# Substitutions in a minibinder against ribosomal protein uS17

A sheet rich in arginine and lysine poses a mixed chemical problem: a binder has to pair with long, flexible, positive side chains while covering the small nonpolar patches between them. The site considered here is such a surface, on small ribosomal subunit protein uS17 from Acidithiobacillus ferrooxidans.

Target sequence: MTEAKNPRSLVGTVVSNLMDKSIVVNVERRIQHPLYKKYIRRSKKFHAHDAENICHIGDIVKIEECRPLSKTKSWRLVSVLAEGVIEGDNA

Starting binder, 64 residues: HHESPAARARRFQGYNDGAVLYWLLYERRGSPRYRRMSDRMYEILFTEFPVDFAAHLAEEAAEQ

This is the structural model for those sequences.
């Protein structure tokens, strides 16, 4: 149970845009612990709402947590940070 | 001049997002500069935001 809080955000790569107004984003980290020099690689897929259908597979995007839009989507697109094939603006 | 809780949260968010973004750019472009930027941002997260970052990583690992 929560009061209003800052939504969490994630950065990842779009791996699917096949469904209308929906994207699947792969969020991956490669983290090296500064003391032990051990790194951790983690990868998880998140389903997000792309209301404008602007994402392409391979795009690097920011998504943020929102109230559920369906039983599986609790994330929405914030912006496209980099295009996956060629450089371009955020469209 | 002071930093509000909201301003601190935005700084954390920027470093957290940037660490991942620049690593992904490094993977795609191969430029050592992007790797160095990502590494620097992780260093900041571990040293200046250790509690926030640990909580974020735990929540991220718990997601489906």
């Amino acid at each position: 149970m929560t009061e209003a809080k800052n939504p969490r955000s994630l950065v990842g790569t779009v791996v699917s845009n096949l469904m209308d107004k929906s994207i699947v984003v792969n969020v991956e980290r490669r983290i090296q612990h500064p003391l032990y020099k051990k790194y951790i690689r983690r990868s998880k897929k998140f389903h997000a709402h792309d209301a404008e259908n602007i994402c392409h597979i391979g795009d690097i995007v920011k998504i943020e947590e929102c109230r559920p839009l369906s039983k599986t989507k609790s994330w929405r697109l914030v912006s496209v940070l980099a295009e996956g094939v060629i450089e371009g603006d955020n469209a | 001049h002071h930093e509000s809780p909201a301003a601190r949260a935005r700084r954390f968010q920027g470093y957290n997002d940037g660490a991942v973004l620049y690593w992904l750019l490094y993977e795609r472009r191969g430029s050592p500069r992007y790797r160095r930027m990502s590494d620097r941002m992780y260093e900041i997260l571990f040293t200046e935001f250790p509690v926030d970052f640990a909580a974020h990583l735990a929540e991220e690992a718990a997601e489906q």

Helix 1 of the binder lies across target V11, G12 and I60, helix 2 reaches target I31 through P34, and helix 3 and the tail meet target R8, R29 and K44. All structures and binding changes are computed predictions, and none is measured. Each mutant is compared with the parent sequence, meaning the best design up to that point, and substitutions always refer to the binder.

1. Judged against the parent sequence, the R29H/F46S mutant's predicted hold on the target is looser. Binder R29 has no stable partner, whereas binder F46, in helix 2, rests against target I31, H33 and P34. The mutant cannot be placed reliably, so its new contacts are unknown. Serine is too small to cover the same patch and is the likelier cause, although the two substitutions are not separated.

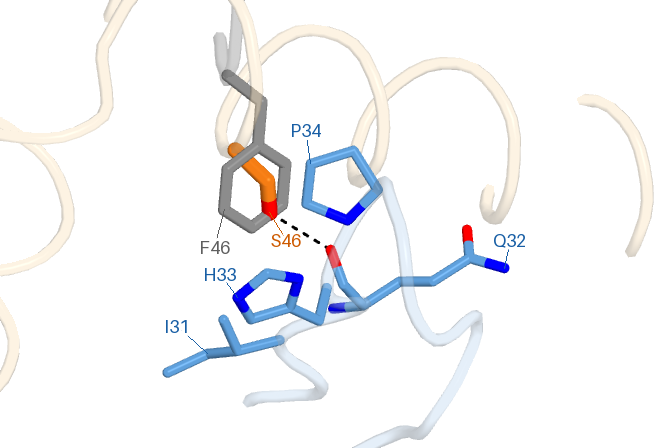
Binder F46S, with the old side chain in gray, the new one in orange, and target I31, Q32, H33 and P34 in blue. These views use one predicted model apiece and draw its polar contacts as dashes; the description keeps to bonds found in a majority of the models.

2. Assessed for binding, the E27K/F46K mutant is predicted to bind less strongly than the parent sequence. Binder E27, in helix 1, only grazes target R30, and no dependable complex emerges for the mutant. The ring at binder position 46 is again removed, this time for a flexible cation facing an already basic target. The shared result suggests that the ring matters.

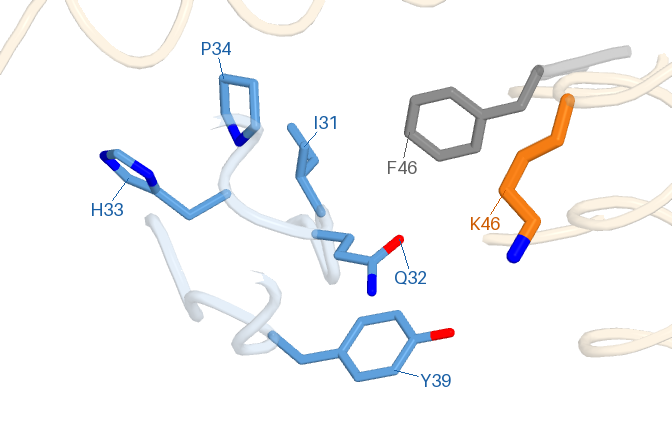
Binder F46K beside target I31, Q32, H33, P34 and Y39.

3. The binder receives L24D and A61W, and the computed outcome for binding is a steep decline. Binder L24, in helix 1, covers target G12 and I60, while binder A61, in helix 3, hydrogen-bonds to target K44 through its backbone. The mutant's position is uncertain. Glycine leaves room for a leucine to lie close to the sheet, where aspartate would probably shed water without finding a countercharge. The bulky tryptophan may add to the damage.

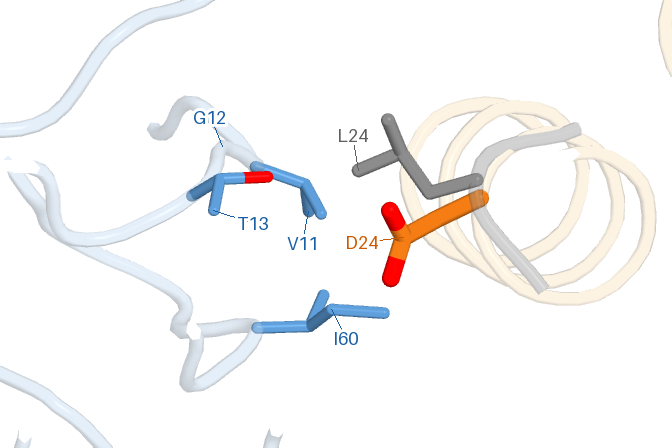
Binder L24D, overlaid on the parent's pose, with target V11, G12, T13 and I60.

4. Scored R28F with R29H. Predicted verdict: loss. Binder R28, in helix 1, hydrogen-bonds to target T13 and the backbone of G58 and lies against target I60. Phenylalanine might keep the nonpolar contact but cannot donate those bonds. This remains an inference, since the mutant has no trustworthy placement and R29H has not been tested alone.

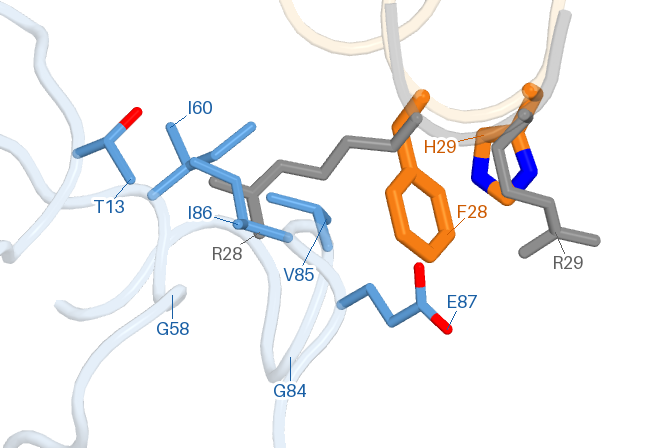
Binder R28F and R29H near target T13, G58, I60 and G84.

5. Against the parent sequence, the N16D/F46Y mutant's modelled hold is firmer. In helix 1, binder N16's hydrogen bond to target R29 becomes a salt bridge from D16. Binder Y46 keeps a ring on target I31, trades target H33 and P34 for Q32, and hydrogen-bonds to the Q32 backbone. Elsewhere, binder D39 forms a salt bridge with target R30, binder Y42 settles against the same arginine, and binder R28 reaches the backbone of target E83, while binder L25 slips off target I60. Both the added charge and the added hydroxyl plausibly help, and neither can take sole credit. Both substitutions are carried forward.

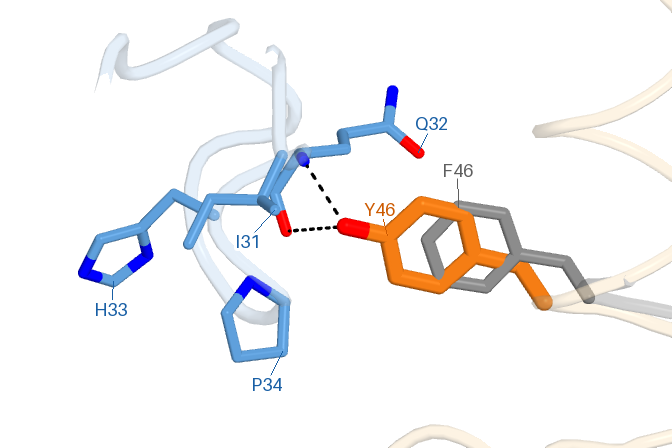
Binder F46Y beside target I31, Q32, H33 and P34.

6. Binding is assessed for Q13H/L21E, and the mutant is expected to bind far less strongly than the parent sequence. Both positions are in helix 1, where Q13 hydrogen-bonds to target S9 and L21 sits on target I60 and L81. No reliable arrangement is found for the mutant. A carboxylate against two aliphatic side chains is the probable fault, which suggests that even a basic target accepts acids only in particular places.

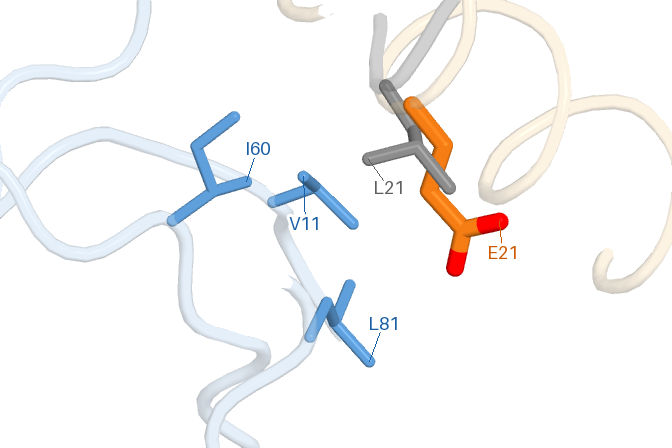
Binder L21E, overlaid on the parent's pose, with target V11, I60 and L81.

7. The substitutions V20D and E63D are made, and predicted binding is essentially unchanged. Binder D20, in helix 1, keeps valine's contacts with target V11 and R29 and adds a salt bridge to the latter. In the tail, binder D63 reproduces glutamate's contacts with target R8, K44 and F46 and stays near the like charge of target E65. The new bridge may only repay the cost of partly burying an acid. The parent sequence stays.

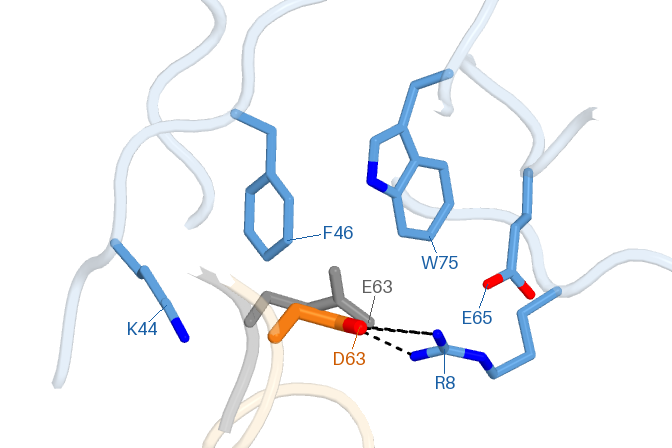
Binder E63D among target R8, K44, F46, E65 and W75.

8. Scored H56Q with E59A. Predicted verdict: gain. Both lie in helix 3. Binder H56 hydrogen-bonds to target R29, whereas Q56 bonds to target R8 and the backbone of S9, a job suited to an amide that both donates and accepts. Binder A59 rests against target R8 in place of a salt bridge, and binder E63 loses its bridge to that arginine too. The fit along this stretch seems to outweigh the lost ion pairs, though the share of each substitution is unknown. Both join the parent sequence.

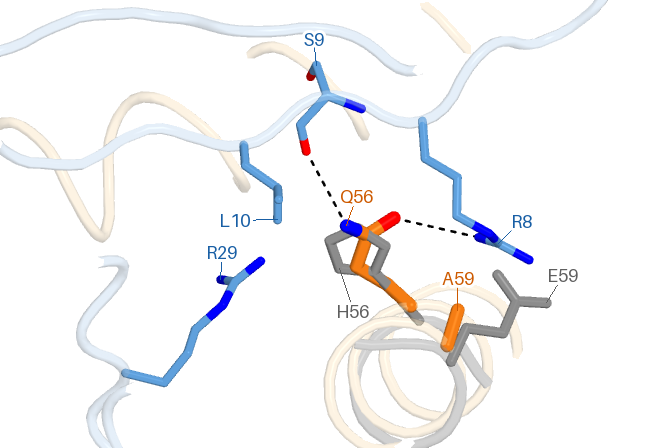
Binder H56Q and E59A with target R8, S9, L10 and R29.

9. Compared with the parent sequence, the L25R/D39N mutant's predicted hold is much looser. Binder L25, in helix 1, only brushes target I60 and A82, while binder D39, in helix 2, pairs with target R30. The mutant cannot be positioned with confidence. Asparagine gives up the charge behind that salt bridge, and arginine brings a cation to the edge of a nonpolar patch, so either could be responsible.

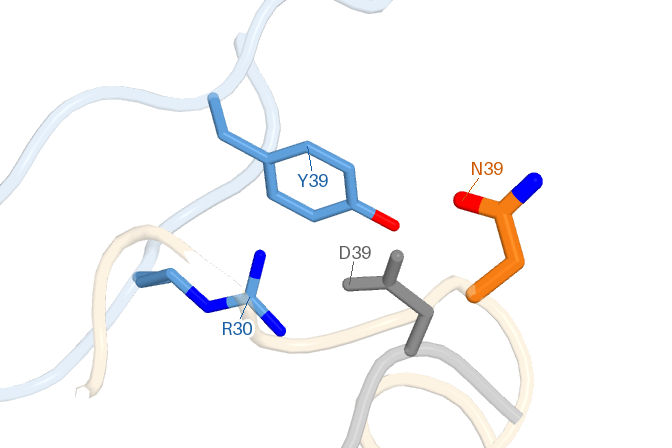
Binder D39N, overlaid on the parent's pose, with target R30 and Y39.

10. On assessment, the D17L/L57T mutant is predicted to bind less strongly than the parent sequence. In helix 1, binder L17 touches target S9, L10, V11 and K62 but lacks aspartate's hydrogen bond to S9 and salt bridge to K62. In helix 3, the shorter T57 hardly reaches target R29 and I31, which leucine covers. Binder Q56 also loses its bond to the target S9 backbone. The added nonpolar contact apparently fails to repay these losses.

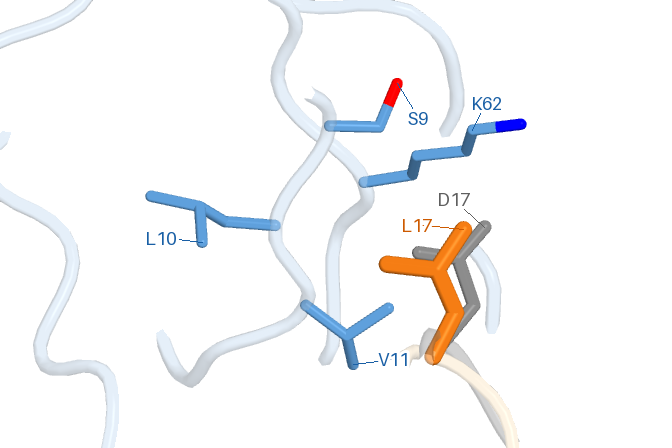
Binder D17L against target S9, L10, V11 and K62.

11. The binder takes D17Q and E60V, and the modelled outcome for binding is a large decline. Binder Q17 keeps a hydrogen bond to target K62 but gives up the charge pair and the bond to target S9. Binder E60, in helix 3, lies on target L10 and F46, forms a salt bridge with target R29 and bonds through its backbone to target K44, whereas V60 touches only target S43. Binder Q56, A59 and A61 lose contacts too, suggesting that the short, neutral valine unsettles helix 3, although D17Q may contribute.

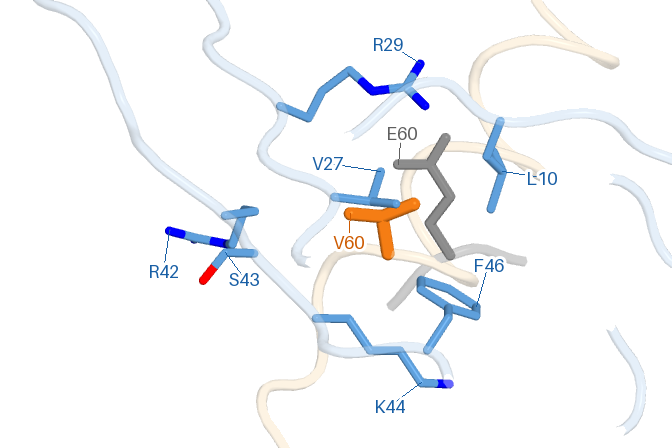
Binder E60V with target L10, R29, S43, K44 and F46.

12. Scored D16E with A62R. Predicted verdict: heavy loss. Binder E16 retains the salt bridge to target R29, and R62 in helix 3, like the alanine it replaces, scarcely meets target K44. Binder D17 loses its bond to target S9 and binder L21 leaves target L81, while binder E60 gains a bridge to target R42. The longer acid may nudge helix 1, or the arginine may be repelled, but the contacts do not explain so large a drop.

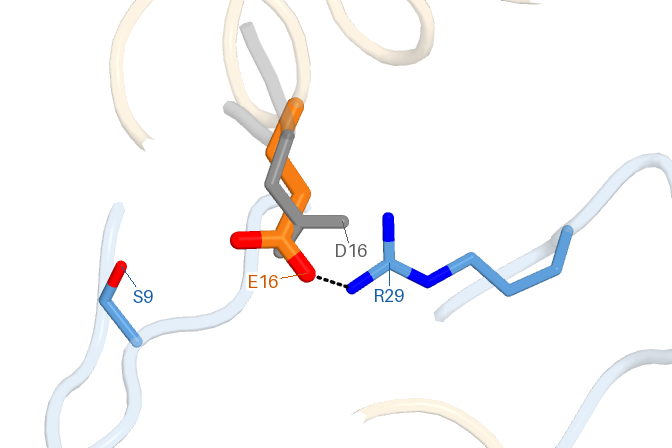
Binder D16E beside target S9 and R29.

13. Judged against the parent sequence, the Y42L/A55D mutant's computed hold is far looser. Binder Y42, in helix 2, lies along target R30 and hydrogen-bonds to its backbone, while binder A55, in helix 3, has only marginal contact with target R8. The mutant yields no credible complex. Leucine offers neither a flat face for the arginine nor a hydroxyl for the backbone, making Y42L the stronger suspect without clearing A55D.

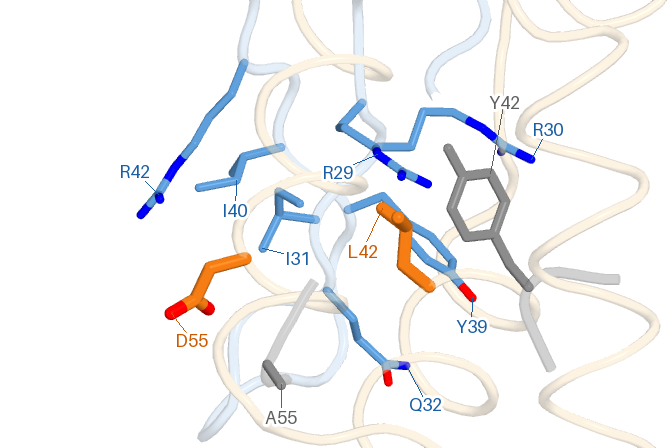
Binder Y42L and A55D, overlaid on the parent's pose, with target R29, R30, I31 and Q32.

14. Binding is assessed for F53W/E63L, and the mutant is predicted to bind more weakly than the parent sequence. In helix 3, binder W53 makes fuller contact with target R29 than phenylalanine does. In the tail, binder L63 merely leans on target K44, giving up E63's backbone hydrogen bond to it and the contacts with target F46 and W75. A bond to the target S9 backbone also passes from binder Q56 to Q13. The loosened tail probably costs more than the larger ring adds.

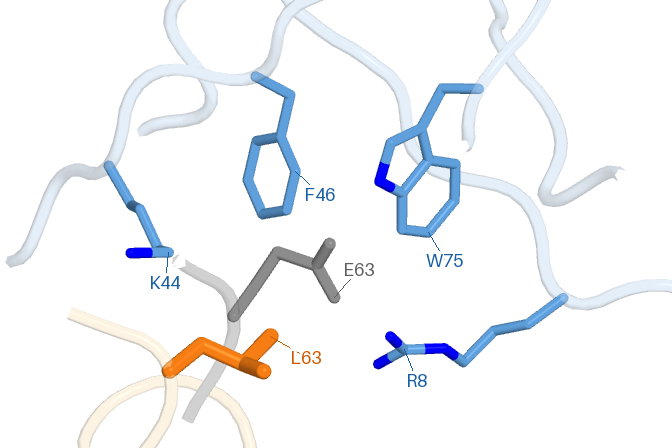
Binder E63L among target R8, K44, F46 and W75.

15. The substitutions L21W and R28H are made in helix 1, and the expected outcome for binding is a sharp decline. In the parent sequence, L21 fits against target I60 and L81, and R28 crosses target I60 and bonds to the backbones of target G58 and E83. The mutant's placement is unresolved. Tryptophan may be too large for the first site, and histidine too short to span the second.

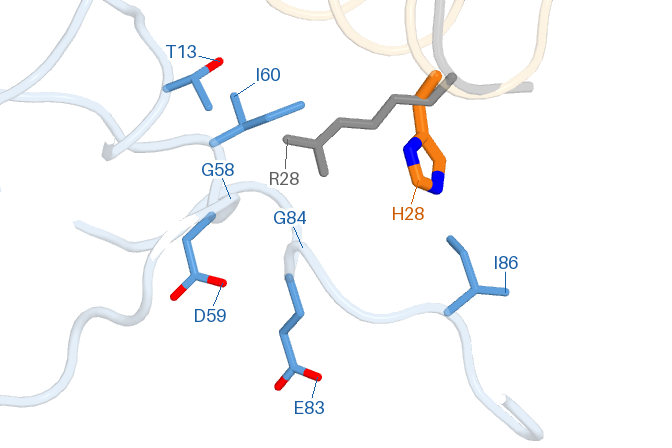
Binder R28H, overlaid on the parent's pose, with target T13, G58, I60 and E83.

16. Scored A55Y with A61D. Predicted verdict: neutral. Binder Y55 makes no more than alanine's glancing contact with target R8, consistent with a position at the rim. Binder D61 gains a salt bridge to target R42 but loses the backbone hydrogen bond to target K44, and the two may roughly cancel. Neither substitution is kept.

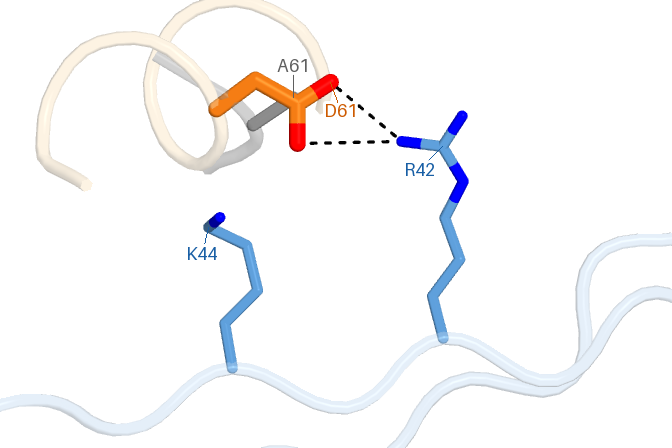
Binder A61D beside target R42 and K44.

17. Relative to the parent sequence, the Q13W/R28A mutant's predicted hold is much looser. Binder Q13 at this stage only skims target P7 and S9, whereas alanine at binder position 28 removes the group that bonds to target G58 and E83. No dependable structure results. Phenylalanine, histidine and alanine at that position all accompany losses, which points to the arginine, though each comes with a second substitution.

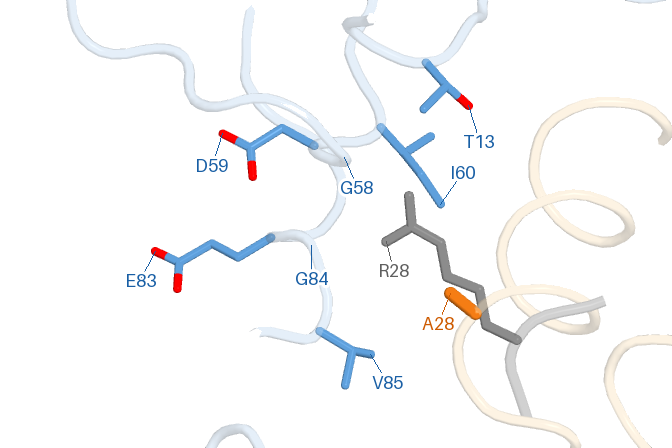
Binder R28A near target T13, G58, I60 and E83.

18. Assessed for binding, the E27K/A61E mutant is predicted to bind more strongly than the parent sequence. Binder E27 sits near the like charge of target E28, and K27 turns that repulsion into a salt bridge. Binder E61 keeps the backbone bond to target K44 and adds no specific contact, though its charge may suit the basic surroundings. The charge reversal is the more visible explanation, and it suggests that F46K drives the loss in mutant 2, albeit in a different parent. Both substitutions are kept.

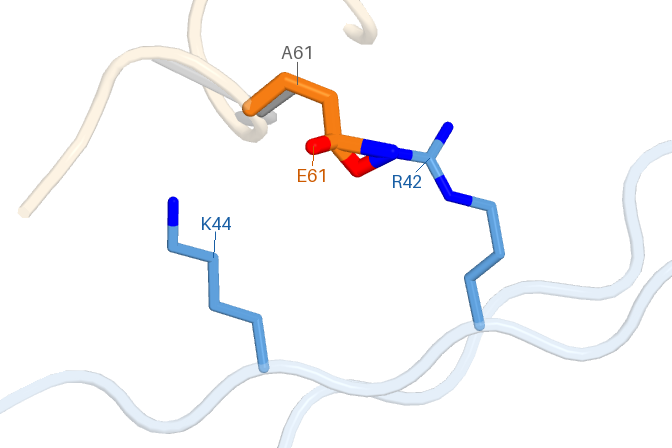
Binder A61E beside target R42 and K44.

Mutant 18 is the best design overall, carrying N16D, E27K, F46Y, H56Q, E59A and A61E. It is predicted to bind far better than the starting binder, and its interface is modelled with confidence.

Final sequence: HHESPAARARRFQGYDDGAVLYWLLYKRRGSPRYRRMSDRMYEILYTEFPVDFAAQLAAEEAEQ

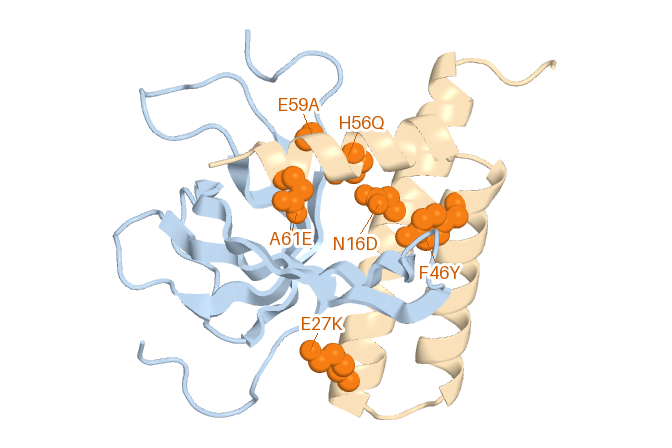
The final complex, with the target in pale blue, the binder in pale orange and the side chains that differ from the start as orange spheres.

For this target, the predictions favor a compact nonpolar center on helix 1, surrounded by locally matched charges. Because substitutions come in pairs, each single-position preference is an inference. Leucines at binder 21 and 24 cover target L81, G12 and I60. Binder D16 and E60 pair with target R29, binder D17 with target K62, and binder D39 with target R30, while binder 27 is better as a lysine facing target E28.

The predictions also favor side chains that hydrogen-bond to the target's backbone: arginine at binder 28, tyrosines at 42 and 46, and glutamine at 56, the last accompanied by alanine at 59. Either acid at binder 63 keeps the tail against target K44 and F46, and binder 61 accommodates alanine or an acid. They disfavor charge in the leucine patch, loss of the rings on helix 2, replacement of binder R28, and neutral residues in place of the paired acids. Even lengthening binder D16, tried alongside an arginine at 62, comes with a large predicted loss.